# Designing a minibinder for a bacterial hemerythrin-like protein

The target was a bacterial hemerythrin-like domain-containing protein.

Target sequence: MSILVEELKQEHITIIETLKKTKELGFSSEEGQNTFRAAKKIFLSHLEKEDAKFYPVLYKAAEKDRNLKENLDIFANDMDKISKKVLDFFDKYSTGGSGIEFAKDFGTLYATVTQRIRREETIIYKKYDALNN

Starting binder: MEEEIDKELEFIAKLFDKVYEYVEKISKNMSPEEKEKDEKYAEKVFDLMFELSEKLEEKFEQQ

Predicted structure:
């Protein structure tokens, strides 16, 4: 496993743990809201690292591999849609939230983030490591 | 097995929306007091669904 993939996987662990901590602390608490905003910052920084360091390596390899290029375009488009949904949830509650709509949206956020992480680690991170053997 | 966990997480994410839609549908004829009680119940259901999501994440990490 490459150093970059190790870093990205560790960031995934931190994102999940920060979301769980938000629920433990309670979103109506100041500590819970600060933890939620920290989760957004970590998620954004993670996306920026992927765009800057991870995807360019795969797209360079795809210049001579049409099948890889097509698969990357589909995968990257799907991940962009999921990331937009995640960021929309963070923005919706950036100044607070409560009640049943928040509970539904937060649960959706957690499941969606977890699904994104699983797809990255089982599909595209493995492709990256295969190229850097 | 990995595909099954991915599909289970996708299902749970959609299930939050479906449960919310159902609660909103049944609550539209309720008094404010009845609505508040049902919303508290729904919050407990969402807490259980969140716990299920956590267990799926833990199962994934153990693979």

Every structure and outcome here came from computer prediction, with nothing measured in a laboratory.

## Around target Gln115, Arg118 and Glu121

Step 1 introduced p.Glu61Arg, and predicted affinity increased greatly. Glu61, on the binder's second helix, had no lasting partner, whereas arginine formed a salt bridge with target Glu121. Replacing a like charge with an opposite one probably outweighed the loss of binder Glu57's bridge to target Lys20. Arg61 was carried forward.

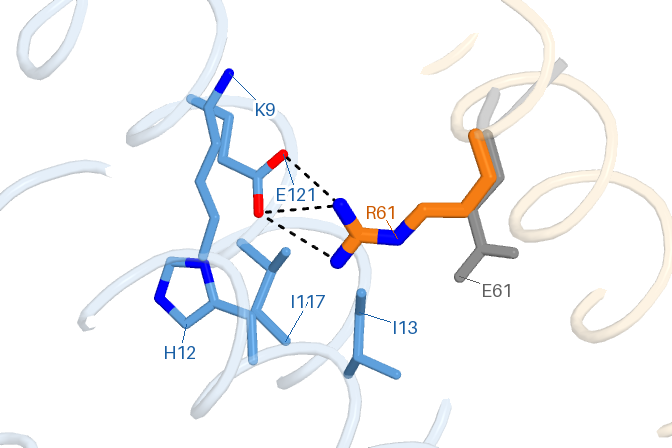
The p.Glu61Arg site near target Ile117 and Glu121, with the old side chain gray, the new one orange and target residues blue. The close-ups each come from a single predicted structure, whose polar contacts are dashed; the text goes by what most predictions agree on, which may be fewer bonds.

Step 2 combined p.Glu10Thr, p.Phe16Leu and p.Glu54Met, and ranked worse than the best design so far. Thr10 gained a hydrogen bond to target Gln115, Leu16 traded target Lys104 for Thr108, and Met54 added target Lys20 to its Tyr110 contact. These contacts did not explain the decline, and the set was dropped.

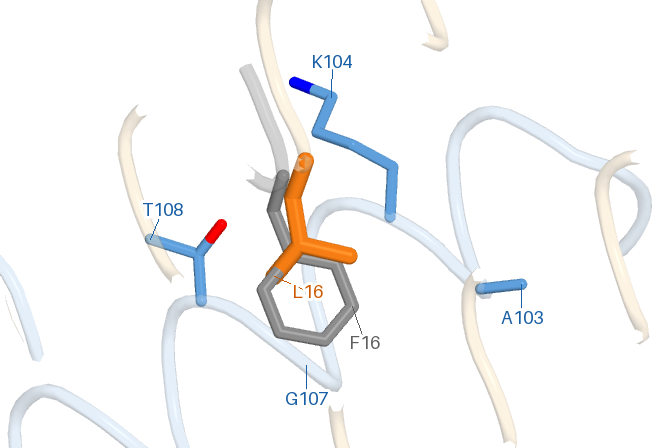
The p.Phe16Leu site beside target Lys104, Gly107 and Thr108.

Step 3 brought p.Glu2Asp, p.Asp6Glu, p.Ala13Ile and p.Phe60Tyr, together predicted to be advantageous. On the first helix, the longer Glu6 formed salt bridges with both target Arg118 and Arg119, where aspartate had bridged only Arg118. Ile13 rested against target Ala111, which alanine had only grazed. Tyr60 kept the ring's contacts and added a hydrogen bond to target Glu121, while Asp2 lost touch with target Thr122. All four were kept, though none could be credited alone.

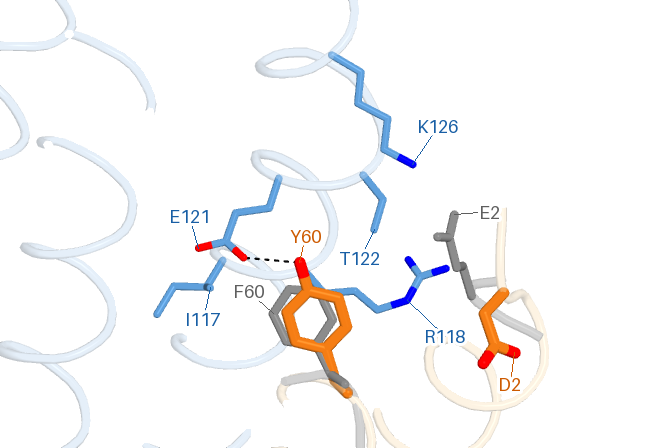
The p.Phe60Tyr and p.Glu2Asp sites near target Arg118, Glu121 and Thr122.

Step 4 tried p.Glu6Asp, p.Ile13Thr, p.Ser53Val and p.Glu54Met, a combination expected to hurt. Asp6 lost target Arg118, Thr13 scarcely reached target Ala111, and binder Arg61's bridge to target Glu121 disappeared. Val53 and Met54 picked up target Ala111 and Lys20, respectively, apparently too little compensation. The set was discarded.

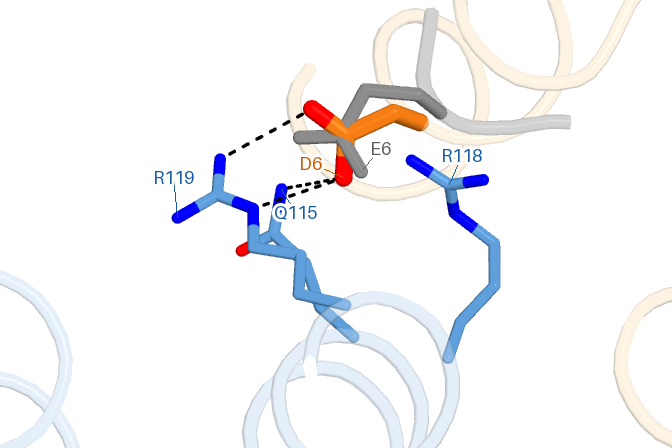
The p.Glu6Asp site facing target Gln115, Arg118 and Arg119.

## The middle of the interface and its edges

In step 5, p.Met1Ser, p.Glu6Asp, p.Lys18Ala and p.Phe46Leu decreased predicted affinity. The binder sat differently, and Asp6 held none of glutamate's contacts. Leu46, on the second helix, kept target Ala103 but exchanged Lys104 for Lys23 and Phe106. Binder positions 1 and 18 had no steady partners before or after, making the other two mutations likelier causes. None was retained.

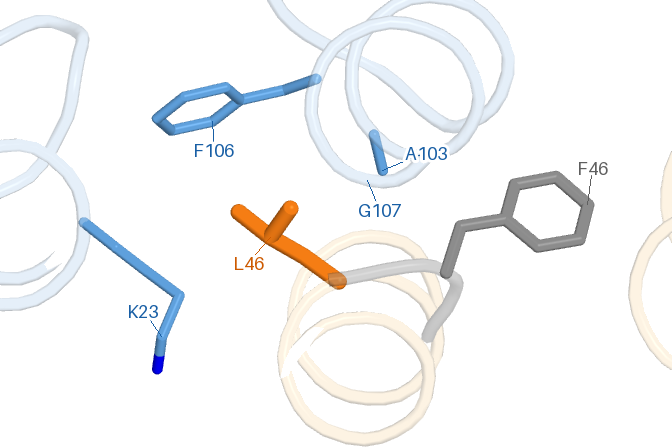
The p.Phe46Leu site near target Lys23, Ala103 and Phe106, with the old binder laid onto the new pose.

With p.Glu6Asp, p.Asp17Ser and p.Phe50Val, step 6 was far less likely to bind, by the model, and was rejected. No reliable arrangement emerged. Previously, binder Phe50 had lain against target Lys23, Phe106 and Tyr110, while Asp17 had only brushed target Lys104. Shrinking that ring while shortening Glu6 plausibly weakened two separate parts of the interface.

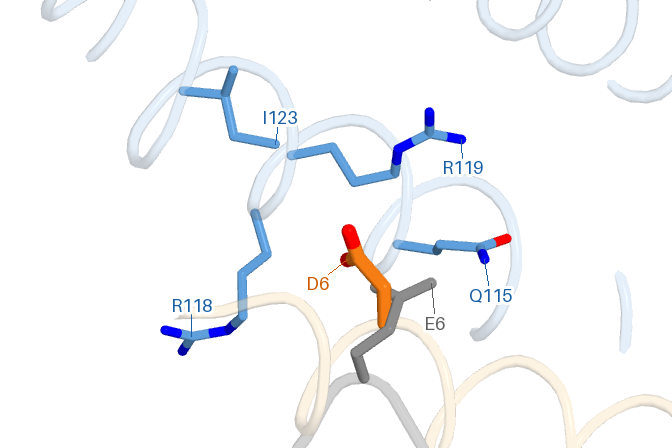
The p.Glu6Asp site beside target Gln115, Arg118 and Arg119.

Step 7 made p.Asp2Gln alone, which was predicted to be tolerated, with about the same rank. This loop residue kept its backbone hydrogen bond to target Arg118 and added contact with target Thr122. A bond through the backbone may explain why the side chain mattered little. Asp2 stayed.

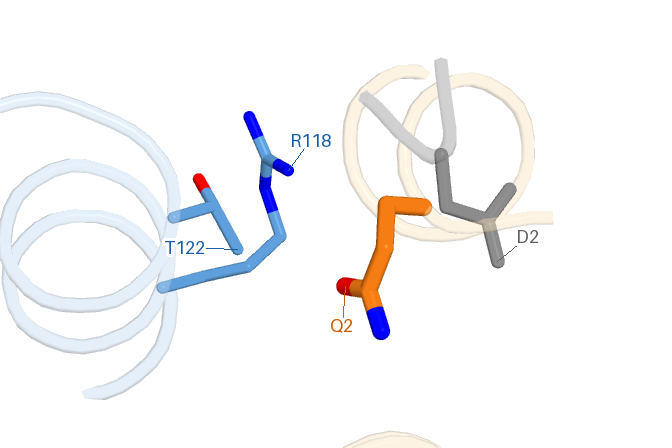
The p.Asp2Gln site near target Arg118 and Thr122.

Step 8 tested p.Ser53Tyr, predicted to be severely damaging. Serine had touched target Tyr110; tyrosine also reached Ala111 and hydrogen-bonded to its backbone and to Thr114. Other contacts appeared too, but binder Asp2 lost its bond to target Arg118, and Glu6 lost its links to target Gln115 and Arg119. The bulky ring probably pushed the binder's first helix out of place, so local gains came at a wider cost. Ser53 remained.

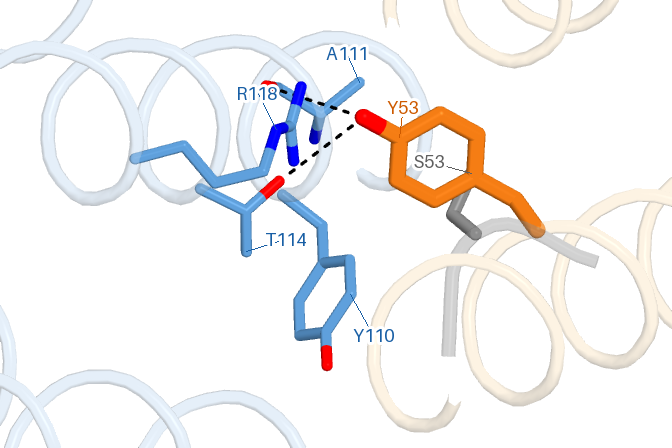
The p.Ser53Tyr site among target Tyr110, Ala111, Thr114 and Arg118.

In step 9, p.Glu39Phe left predicted affinity essentially unchanged. Both side chains leaned on target Ile100, suggesting that this edge gained little from a more hydrophobic residue. Elsewhere, binder Arg61 switched from target Glu121 to target Glu17. The mutation was not kept.

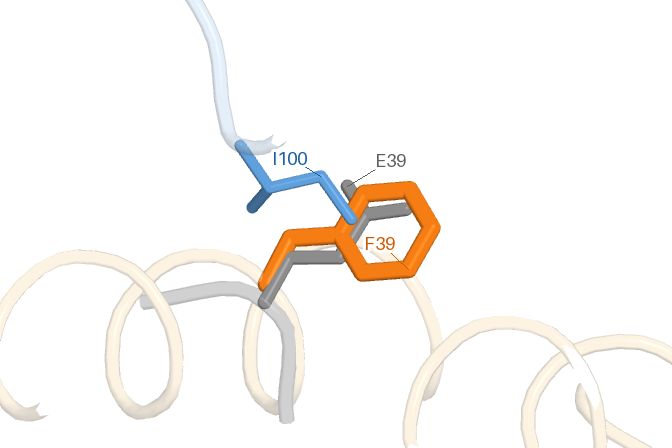
The p.Glu39Phe site beside target Ile100.

## Around target Ile100, Ala103 and Lys104

Step 10 combined p.Glu3Gly, p.Asp2Glu, p.Phe16Gln and p.Arg61Thr, and ranked far worse. The model could not place the binder with confidence. Threonine removed the charge that had paired with target Glu121, and polar glutamine replaced a ring covering target Lys104, Gly107 and Thr108. Glycine may also have loosened the start of the binder's first helix. The causes could not be separated, and all were dropped.

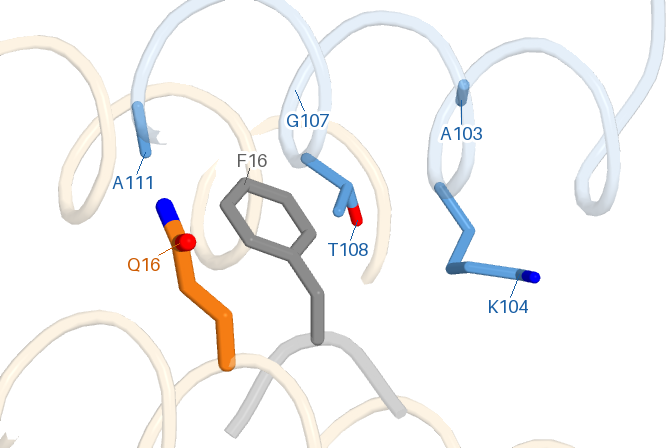
The p.Phe16Gln site near target Lys104, Gly107 and Thr108, with the variant laid onto the earlier design's pose.

Step 11 introduced only p.Phe46Val, and predicted affinity fell sharply. Phenylalanine had rested on target Ala103 and Lys104; with valine, the complex had no dependable pose. This isolated mutation suggested that the ring's size and shape were needed to cover the small alanine and the nonpolar stem of the lysine. Phe46 stayed.

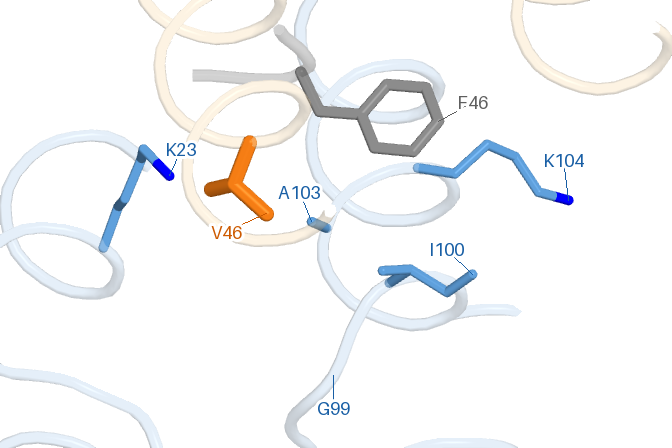
The p.Phe46Val site near target Ala103 and Lys104, with the variant laid onto the earlier design's pose.

Step 12 joined p.Met1Trp, p.Phe46Trp and p.Asp47Tyr, which were expected to hurt greatly. The binder's placement was again uncertain. Tryptophan may have been too large for the Phe46 site, but Tyr47 also removed the charge that had bridged to target Lys23. Binder Met1 had no regular contact to lose. The set was rejected.

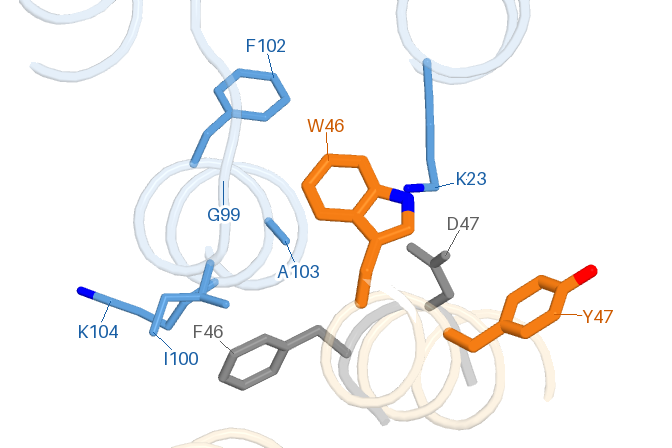
The p.Phe46Trp and p.Asp47Tyr sites near target Lys23, Ala103 and Lys104, with the variant laid onto the earlier design's pose.

In step 13, p.Met1Glu, p.Phe16Trp, p.Phe46His and p.Asp47Val made binding far less likely, by the model. No trustworthy complex resulted. Both binder rings beside target Lys104 had changed, one becoming larger and the other smaller and more polar, and valine could not pair with target Lys23. Any of these could have contributed, and none was kept.

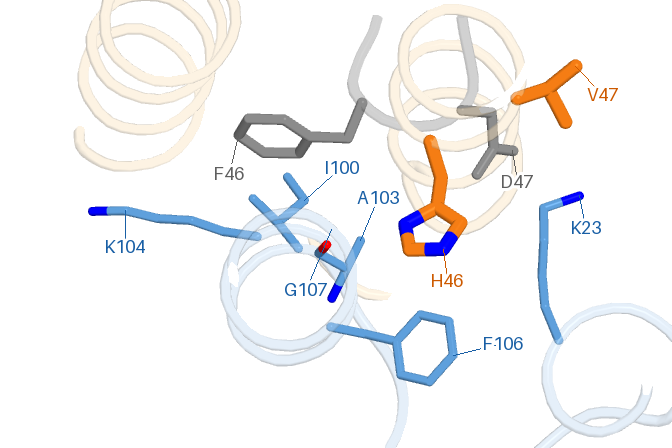
The p.Phe46His and p.Asp47Val sites near target Lys23, Ala103 and Lys104.

Step 14 applied p.Tyr20Phe, p.Glu54Leu and p.Glu57Asp, together predicted to be highly damaging. In the best design so far, Tyr20 had contacted target Ile100, Glu101 and Lys104, Glu54 had met target Tyr110, and Glu57 had reached target Ile16 and Thr114. The variant lacked a credible pose, leaving open whether the lost hydroxyl, lost charge or shorter reach mattered. It was discarded.

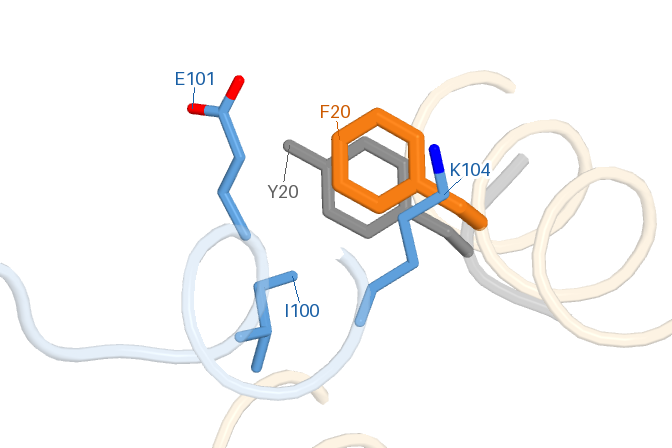
The p.Tyr20Phe site beside target Ile100, Glu101 and Lys104.

## Along target Gly107 and Tyr110

Step 15 combined p.Lys7Arg, p.Phe16Leu and p.Glu43Leu, and predicted affinity increased. Binder position 7 still had no stable partner. Leu16 kept target Gly107 and Thr108 but released Lys104, while Leu43 kept target Ile100 but released Gly99. Leucine may have suited Ile100 better than a charged glutamate, though no mutation was isolated, and Leu16 had also appeared in the unfavorable step 2. All three were carried forward.

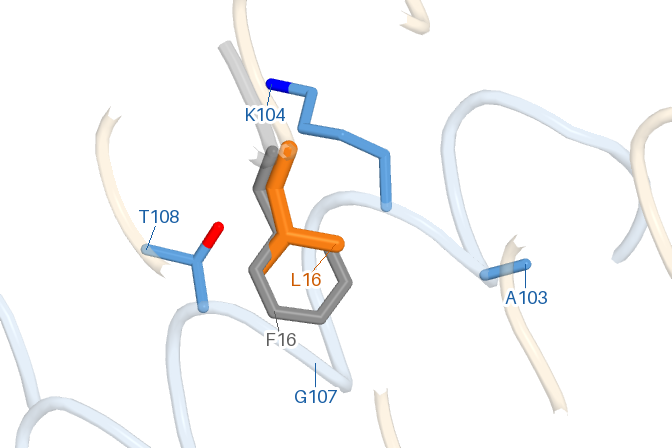
The p.Phe16Leu site facing target Lys104, Gly107 and Thr108.

Step 16 tried p.Ile13Val, p.Phe50Tyr and p.Glu54Asp, and ranked worse. Tyr50 kept phenylalanine's partners, and Asp54 added a salt bridge to target Lys20 and a hydrogen bond to target Tyr110. Val13, however, only skimmed target Ala111. That looser fit, or the cost of burying new polar groups, may have outweighed the gains. The set was dropped.

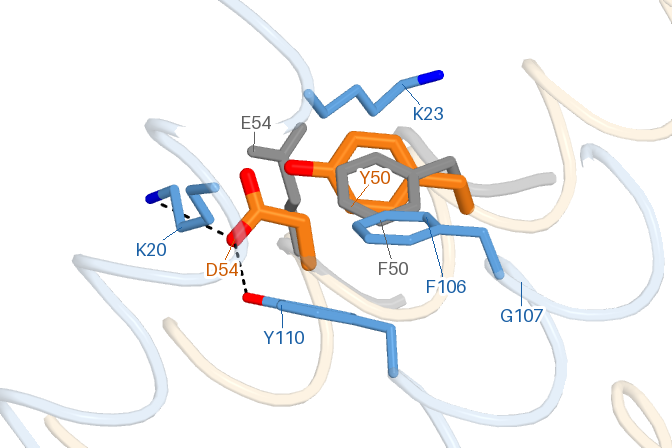
The p.Phe50Tyr and p.Glu54Asp sites near target Lys20, Lys23, Phe106 and Tyr110.

## What the target asks of a binder

The best design overall came from step 15 and included the mutations of steps 1 and 3. It ranked far better than the starting binder, with a confidently predicted interface.

Final binder: MDEEIERELEFIIKLLDKVYEYVEKISKNMSPEEKEKDEKYALKVFDLMFELSEKLEEKYRQQ

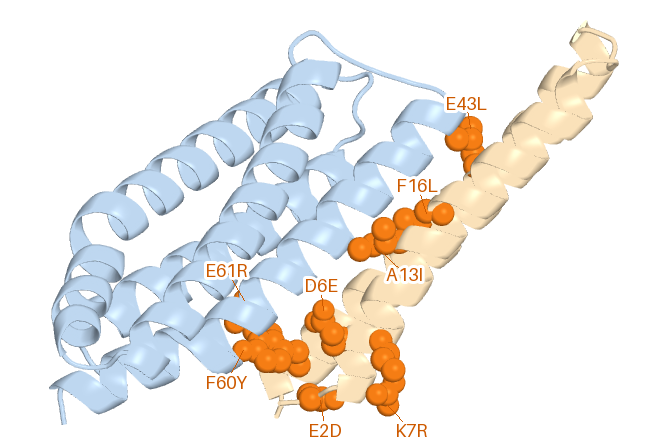
The final complex, with the target pale blue, the binder pale orange and side chains that differ from the start as orange spheres.

The predictions favored complementary charges: binder Arg61 opposite target Glu121, the clearest single gain; the long Glu6 opposite target Gln115, Arg118 and Arg119; and Asp47 opposite target Lys23.

They also favored closely fitted nonpolar surfaces: binder Phe46 over target Ala103 and Lys104, Phe50 against target Phe106 and Tyr110, Ile13 at target Ala111, Leu16 over target Gly107 and Thr108, and Tyr20 and Leu43 around target Ile100. Among these, only position 46 was tested alone. Binder positions 2 and 39 tolerated the single substitutions tried.

The predictions argued most directly against a small side chain at binder position 46 or a bulky one at 53. With less certainty, they disfavored shortening Glu6 or Ile13 and replacing Glu54, Asp47 or Phe50. Extra contacts alone did not reliably improve predicted binding.